Target, an XRE family transcriptional regulator from an unclassified Mesorhizobium: MIDEFDLSQQRRAMFALQHERRRIAMPISDMELKSGVAMNSFYAWHGGLREPTLGCLVAVAQTLGFDIIMRRRKA

Starting antibody Fv, numbered sequentially along each chain: VH: QVQLVQSGAEVKKPGSSVKVSCKASGGTFRDDIISWVRQAPGQGLEWMGSISALYGKANYAQKFQGRVTITADESTSTAYMELSSLRSEDTAVYYCAREGYYGFEHWGQGTLVTVSS VL: DIQMTQSPSSVSASVGDRVTITCRASQGIYDFLNWYQQKPGKAPKLLIYAANYLQSGVPSRFSGSGSGTDFTLTISSLQPEDFATYYCQQDLSGFTFGQGTKVEIK

Co-folded model of the target and the binder:
Amino acid sequence: MIDEFDLSQQRRAMFALQHERRRIAMPISDMELKSGVAMNSFYAWHGGLREPTLGCLVAVAQTLGFDIIMRRRKA
Amino acid sequence: QVQLVQSGAEVKKPGSSVKVSCKASGGTFRDDIISWVRQAPGQGLEWMGSISALYGKANYAQKFQGRVTITADESTSTAYMELSSLRSEDTAVYYCAREGYYGFEHWGQGTLVTVSS
Amino acid sequence: DIQMTQSPSSVSASVGDRVTITCRASQGIYDFLNWYQQKPGKAPKLLIYAANYLQSGVPSRFSGSGSGTDFTLTISSLQPEDFATYYCQQDLSGFTFGQGTKVEIK
Repeated sequence: MIDEFDLSQQRRAMFALQHERRRIAMPISDMELKSGVAMNSFYAWHGGLREPTLGCLVAVAQTLGFDIIMRRRKA
Repeated sequence: QVQLVQSGAEVKKPGSSVKVSCKASGGTFRDDIISWVRQAPGQGLEWMGSISALYGKANYAQKFQGRVTITADESTSTAYMELSSLRSEDTAVYYCAREGYYGFEHWGQGTLVTVSS
Repeated sequence: DIQMTQSPSSVSASVGDRVTITCRASQGIYDFLNWYQQKPGKAPKLLIYAANYLQSGVPSRFSGSGSGTDFTLTISSLQPEDFATYYCQQDLSGFTFGQGTKVEIK
């Protein structure tokens, strides 16, 4: 199981979130309710049609048990 | 190194049931989503349903709702698919597949189920 | 249900030819489209996911394109080992496979 995903790879990160929702058997309605984000917005992020706001991305990620972290790059 | 090993071929009579097993190795089973896909001779692939091993919760294709039961046993790292009220049209190879982050990444070897009088 | 229609049903081609297979969804599926290769007597193998990402270990002669309803798998230079049946699959809502396209090498 992969525990960390690179958000600079936006499309792949969105697939990981969708996979996690399915792995924990969370219904779409529950994900929408808990995150406050409609699934059509998520699908648009996935396809690259729109980029998420930080707040919406955090809400979806935390609903699925992920944190979003800024890590210092090595010089 | 994930492997899915299925139970052997079966011959069944119409009206009976079949239960196919799919044993997973090389990973952590409780993290798996296992799907079942069948293929009739000379035909295409048809998804039947999936199970999240973590909570033992299955979902099914509408066509099979009411006839298929998919279960998982964490203690043996094994998923099961049971199809009831068999008809000759159910003659097929039945595959299990591990759902990855991106499609069905690993497949079992297939189990031939033949339904004949 | 989202239906997936592949075209053509079969194609015969020579080694080195470009082969193109199309897949149409009955409704928009964004980029939730995968491609599989299946050789006789074997389980399917994932080639392409999310319409255009190449699965690890798959030769670069395979590529995918499309979004929405119309998708294409291309083999840029057909090799003898590419004799197989190819399936598209939507994974937006449940899973639905196309009927398959058989590629024959002459």

All structures and effects on binding described here are computed, not measured.

## Variant 1

Heavy-chain Asp31 (CDR-H1) touches the target's Met1 and forms a salt bridge with Arg23, whose backbone hydrogen-bonds to heavy-chain Ser52 (CDR-H2). Light-chain Phe95 (CDR-L3) rests against the target's Arg22. What follows from heavy-chain D31L and S52T with light-chain F95P?

Prediction: A large loss, so the starting sequence remains the working design. No reliable binding pose emerges. Leucine cannot keep the salt bridge, but any of the mutations could be responsible.

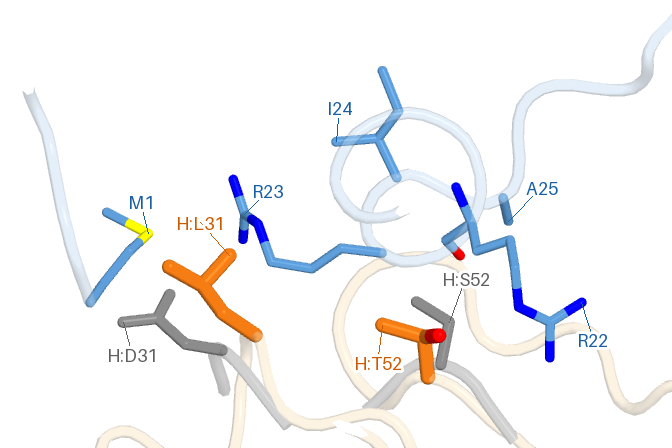
Heavy-chain S52T and D31L overlaid on the earlier pose near Met1 and Arg23, with old side chains gray, new ones orange and target residues blue. Throughout, dashed lines are the polar contacts of just the one model drawn; the description keeps to bonds found in a majority of the models.

## Variant 2

Heavy-chain Tyr101 (CDR-H3) hydrogen-bonds to the target's Ile2 backbone and lies against Ile2, Phe5, Ala16 and His19. Light-chain Tyr30 (CDR-L1) contacts the target's Tyr43 and Leu49. How does heavy-chain Y101R fare with light-chain Y30L and heavy-chain D31P, at the Arg23 salt bridge?

Prediction: The complex is strongly destabilized, and its arrangement is uncertain. Charge in a largely nonpolar patch is one possible cause.

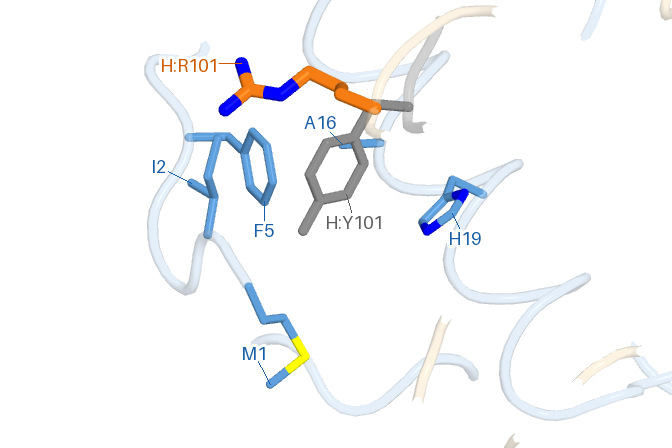
Heavy-chain Y101R overlaid on the earlier pose near Ile2, Phe5, Ala16 and His19.

## Variant 3

In the light chain, Tyr30 meets the target's Tyr43 and Leu49, Phe32 (CDR-L1) meets Phe15, Tyr43 and His46, and Tyr53 (CDR-L2) meets Arg11 and Arg12. What do Y30D, F32I and Y53L do?

Prediction: The variant binds far worse and cannot be placed with confidence. Losing so much aromatic surface at once may be the reason.

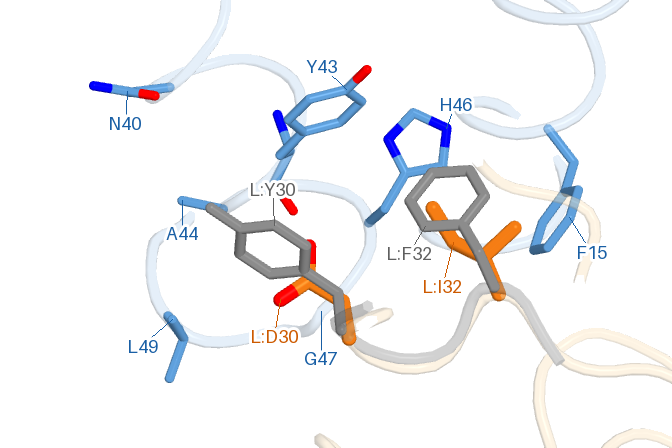
Light-chain F32I and Y30D near Phe15, Tyr43, His46 and Leu49.

## Variant 4

What about light-chain F32D alone, replacing the ring beside the target's Phe15, Tyr43 and His46?

Prediction: This is a loss. Asp32 hydrogen-bonds to His46 but gives up the packing, which suggests that this aromatic cluster prefers a ring to a small charged group.

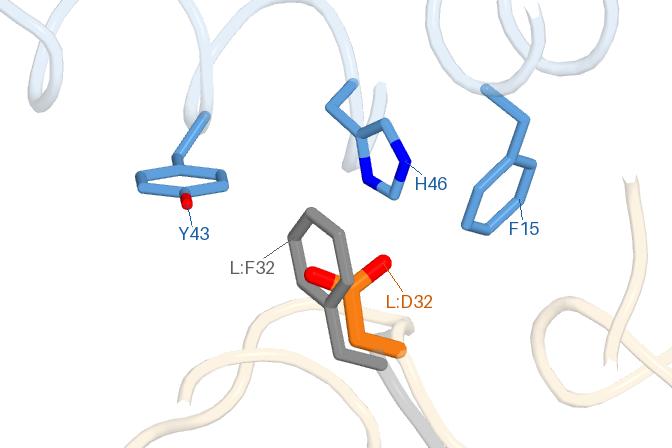
Light-chain F32D with Phe15, Tyr43 and His46.

## Variant 5

Heavy-chain Arg30 (CDR-H1) grazes the target's Arg23, heavy-chain Leu54 (CDR-H2) contacts Ile24, and light-chain Leu92 (CDR-L3) contacts Tyr43. What comes of heavy-chain R30I and L54Y with light-chain L92G?

Prediction: A large loss, without a dependable pose. Glycine removes the side chain that meets Tyr43, though its share of the effect is unknown.

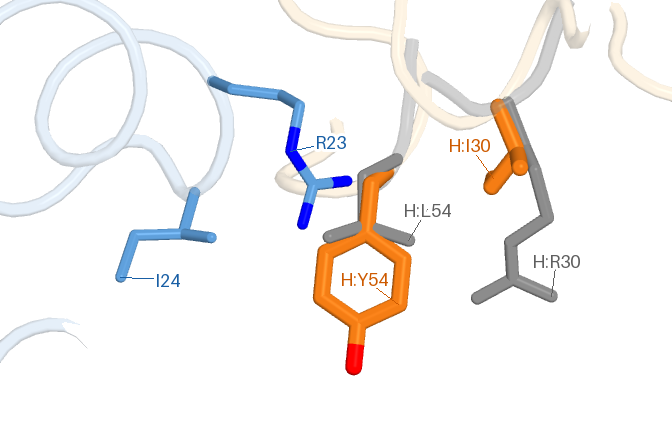
Heavy-chain L54Y and R30I overlaid on the earlier pose near Arg23 and Ile24.

## Variant 6

How does light-chain L92W alone affect the leucine's contact with the target's Tyr43?

Prediction: Binding is far worse, and the model settles on no convincing pose. Tryptophan may be too bulky here.

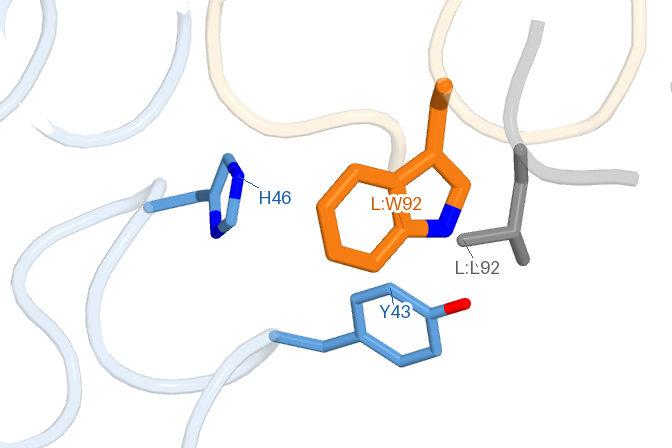
Light-chain L92W near Tyr43 and His46.

## Variant 7

Heavy-chain Tyr102 (CDR-H3) lies against the target's Arg12 and Phe15. Light-chain Asp31 (CDR-L1) pairs with Arg11 and hydrogen-bonds to His46, while its neighbour Tyr30 touches Tyr43 and Leu49. What happens with heavy-chain Y102A and light-chain Y30L and D31G?

Prediction: The complex is greatly destabilized, leaving no trustworthy contacts to inspect. Every side chain involved shrinks, plausibly stripping away too much interface.

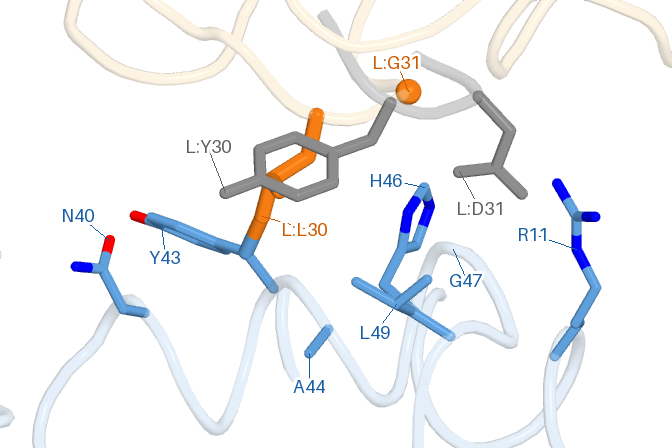
Light-chain Y30L and D31G near Arg11, Tyr43, His46 and Leu49.

## Variant 8

Heavy-chain Ser52 hydrogen-bonds to the target's Arg23 backbone. What does S52M do by itself?

Prediction: It brings a large loss and an unresolved pose. Methionine lacks the hydroxyl and probably needs more room than this close approach allows.

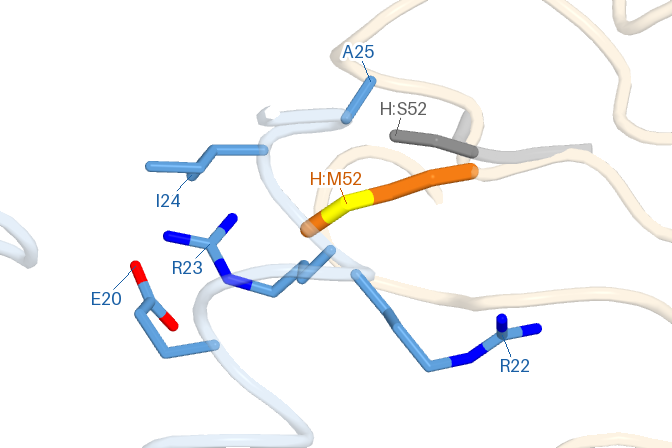
Heavy-chain S52M overlaid on the earlier pose near Arg22, Arg23 and Ile24.

## Variant 9

Heavy-chain Glu99 (CDR-H3) forms a salt bridge with the target's Arg22. Light-chain Asn52 (CDR-L2) hydrogen-bonds to Arg11, and light-chain Leu92 touches Tyr43. How do heavy-chain E99Y and light-chain N52D and L92M combine?

Prediction: The variant binds worse. Light-chain Asp52 and Asp91 gain salt bridges to Arg11 and Arg22, respectively, but Tyr99 and Met92 only skim the target, and heavy-chain Gly100 loses its backbone hydrogen bond to His19. The new charge pairs apparently fail to compensate.

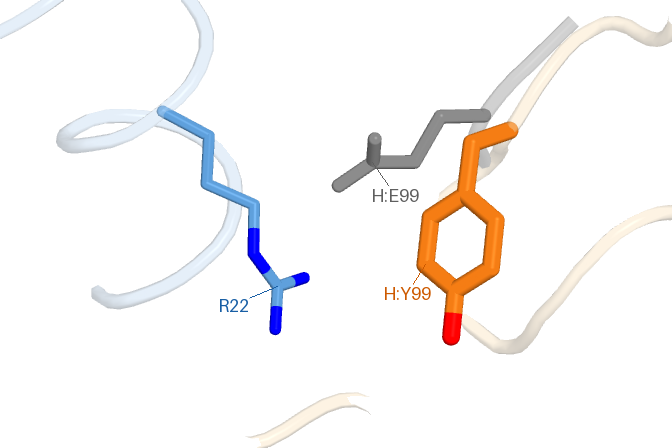
Heavy-chain E99Y beside Arg22.

## Variant 10

Heavy-chain Tyr101 spans the target's Ile2, Phe5, Ala16 and His19. Light-chain Asn52 and Tyr53 both meet Arg11, with Tyr53 also touching Arg12. What results from heavy-chain Y101I with light-chain N52D and Y53D?

Prediction: A gain, making this the working design. Ile101 gives up Ile2 but adds Phe15. Both aspartates form salt bridges with Arg11, and light-chain Ala50 now packs against it. Nonpolar fit and complementary charge may each help, but their contributions are not separated.

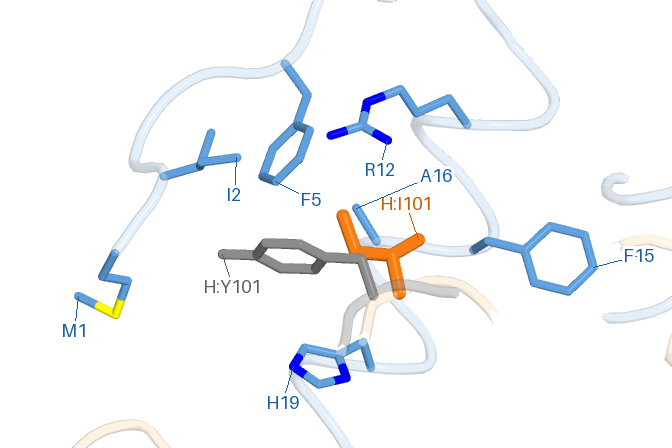
Heavy-chain Y101I among Ile2, Phe5, Phe15, Ala16 and His19.

## Variant 11

In this working design, heavy-chain Glu99 only brushes the target's His19 and Arg22. What does E99N change?

Prediction: It destabilizes the complex. Asn99 retains just a faint contact with His19. Such slight contacts explain little, though the acid may attract Arg22 even without close pairing.

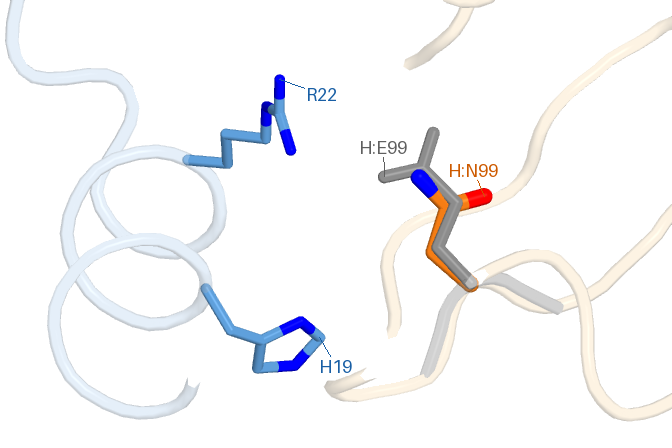
Heavy-chain E99N near His19 and Arg22.

## Variant 12

Light-chain Tyr30 now hydrogen-bonds to the target's Asn40 and contacts Tyr43, Ala44 and Leu49. Light-chain Phe95 rests on Arg22, which heavy-chain Glu99 lightly touches. What follows from heavy-chain E99L with light-chain Y30H and F95Q?

Prediction: A large loss. His30 keeps only Tyr43, while Gln95 and Leu99 make marginal contact. Heavy-chain Ile33 loses His19 and Leu54 loses Ile24. This widespread loosening probably outweighs a new salt bridge from light-chain Asp91 to Arg22.

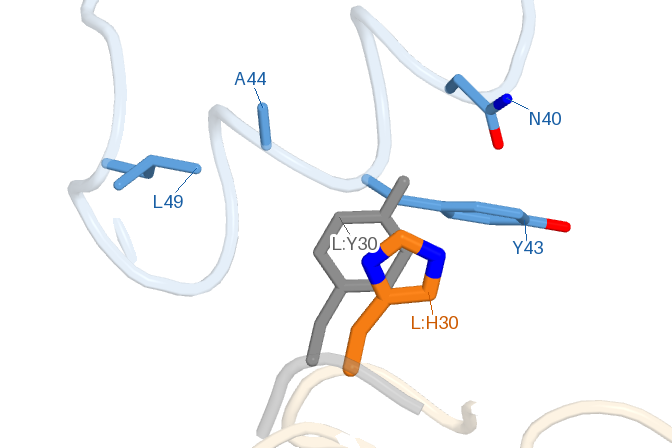
Light-chain Y30H with Asn40, Tyr43, Ala44 and Leu49.

## Variant 13

Heavy-chain Ile101 sits among the target's Phe5, Phe15, Ala16 and His19, while light-chain Tyr30 and Leu92 share Tyr43. How does heavy-chain I101W fare with light-chain Y30S and L92W?

Prediction: Binding is much worse, with no credible pose. L92W was already damaging alone, so this says little about the other mutations.

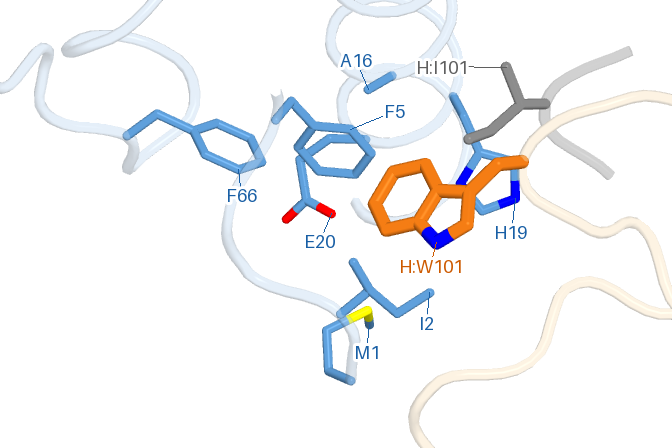
Heavy-chain I101W near Phe5, Ala16 and His19.

## Variant 14

Heavy-chain Leu54 leans on the target's Ile24. What is the effect of L54E?

Prediction: Binding is essentially unchanged, and the working design stays. Glu54 forms a salt bridge with Arg23, and heavy-chain Tyr55 packs against that arginine, but heavy-chain Asp31 loses its own bridge. One acid seems simply to replace another.

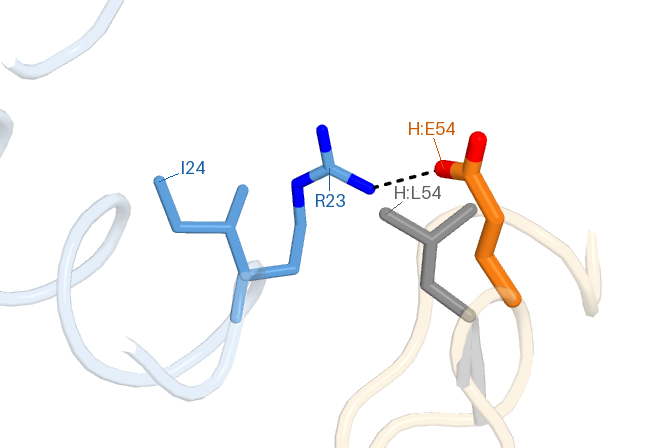
Heavy-chain L54E beside Arg23 and Ile24.

## Variant 15

Light-chain Asp53 pairs with the target's Arg11. What happens with the neutral counterpart, D53N?

Prediction: There is no appreciable change, and the mutation is not kept. Asn53 hardly reaches Arg11, so this bridge appears dispensable, perhaps because light-chain Asp31 and Asp52 are nearby.

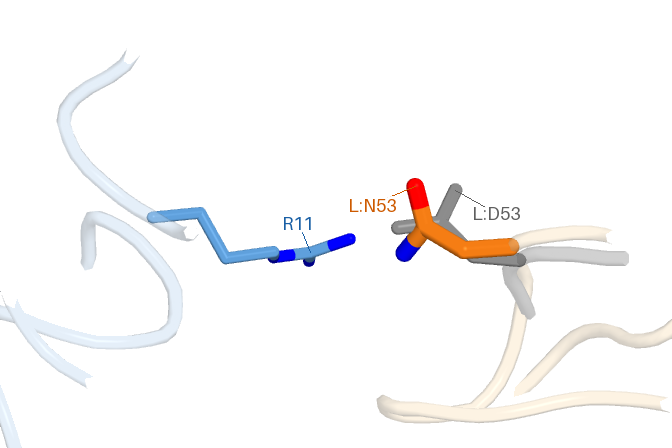
Light-chain D53N beside Arg11.

## Variant 16

Light-chain Asp31 also pairs with the target's Arg11, and touches Phe15. What does D31N do?

Prediction: It stabilizes the complex and joins the working design. Asn31 drops the salt bridge but keeps Phe15, packs against His46 and hydrogen-bonds to its backbone. Light-chain Asp53 adds packing against Arg11, while Tyr30 loses Leu49. An amide can donate a hydrogen bond, which may be worth more than another acid near Arg11.

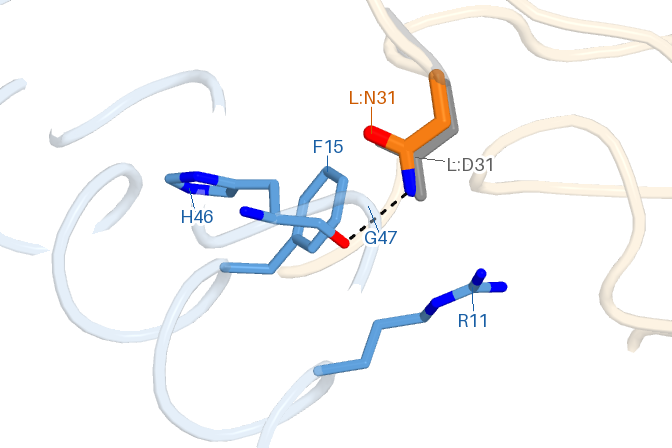
Light-chain D31N with Arg11, Phe15 and His46.

## Variant 17

In the heavy chain, Ile33 (CDR-H1) contacts the target's His19, Arg22 and Arg23, Leu54 contacts Ile24, and Ile101 contacts Phe5, Phe15, Ala16 and His19. What comes of I33Q, L54Y and I101L?

Prediction: A large loss, so none is retained. Gln33 loses His19, Tyr54 merely grazes Arg23, and Leu101 exchanges both phenylalanines for Arg12. Light-chain packing against Arg11 and His46 also diminishes. Poorer nonpolar fit is a likely cause, though no single mutation can be blamed.

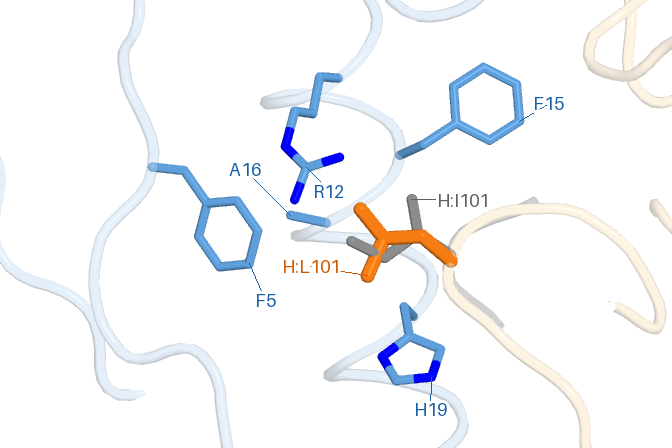
Heavy-chain I101L among Phe5, Arg12, Phe15, Ala16 and His19.

## What the predictions favor

Variant 16 is the best overall and is predicted to bind far better than the start. It carries heavy-chain Y101I and light-chain D31N, N52D and Y53D.

Final sequence: VH: QVQLVQSGAEVKKPGSSVKVSCKASGGTFRDDIISWVRQAPGQGLEWMGSISALYGKANYAQKFQGRVTITADESTSTAYMELSSLRSEDTAVYYCAREGIYGFEHWGQGTLVTVSS VL: DIQMTQSPSSVSASVGDRVTITCRASQGIYNFLNWYQQKPGKAPKLLIYAADDLQSGVPSRFSGSGSGTDFTLTISSLQPEDFATYYCQQDLSGFTFGQGTKVEIK

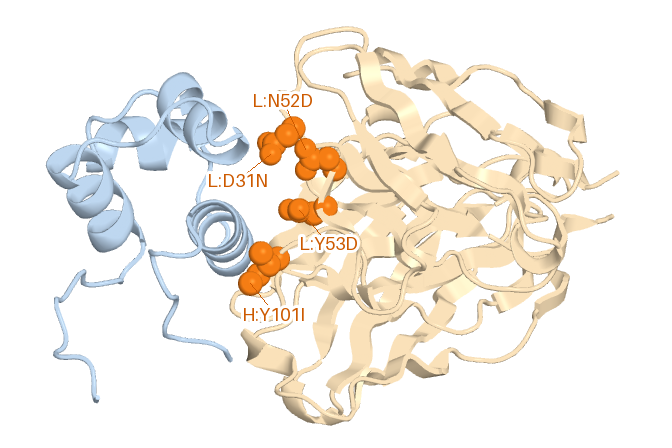
The final complex, with the target pale blue, the binder pale orange and mutated side chains as orange spheres.

The predictions favor nonpolar packing along the target helix bearing Phe15, Ala16 and His19, supplied by heavy-chain Ile33, Ile101 and Tyr102. Around the target's Tyr43, they favor aromatic light-chain Tyr30 and Phe32 with a medium-sized Leu92. Support is most direct for Phe32 and Leu92, which were changed alone.

The target's arginines are met by acids: light-chain Asp52 and Asp53 at Arg11, heavy-chain Glu99 at Arg22 (a salt bridge in the final model), and heavy-chain Asp31 at Arg23. Further charge brings no automatic predicted gain, since light-chain position 53 tolerates an amide and position 31 prefers one. Heavy-chain position 52 appears to need a small hydrogen-bonding side chain against the target's backbone.

The predictions argue against bulk at heavy-chain 52 or light-chain 92, an acid in place of light-chain Phe32, and removing the charge from heavy-chain Glu99.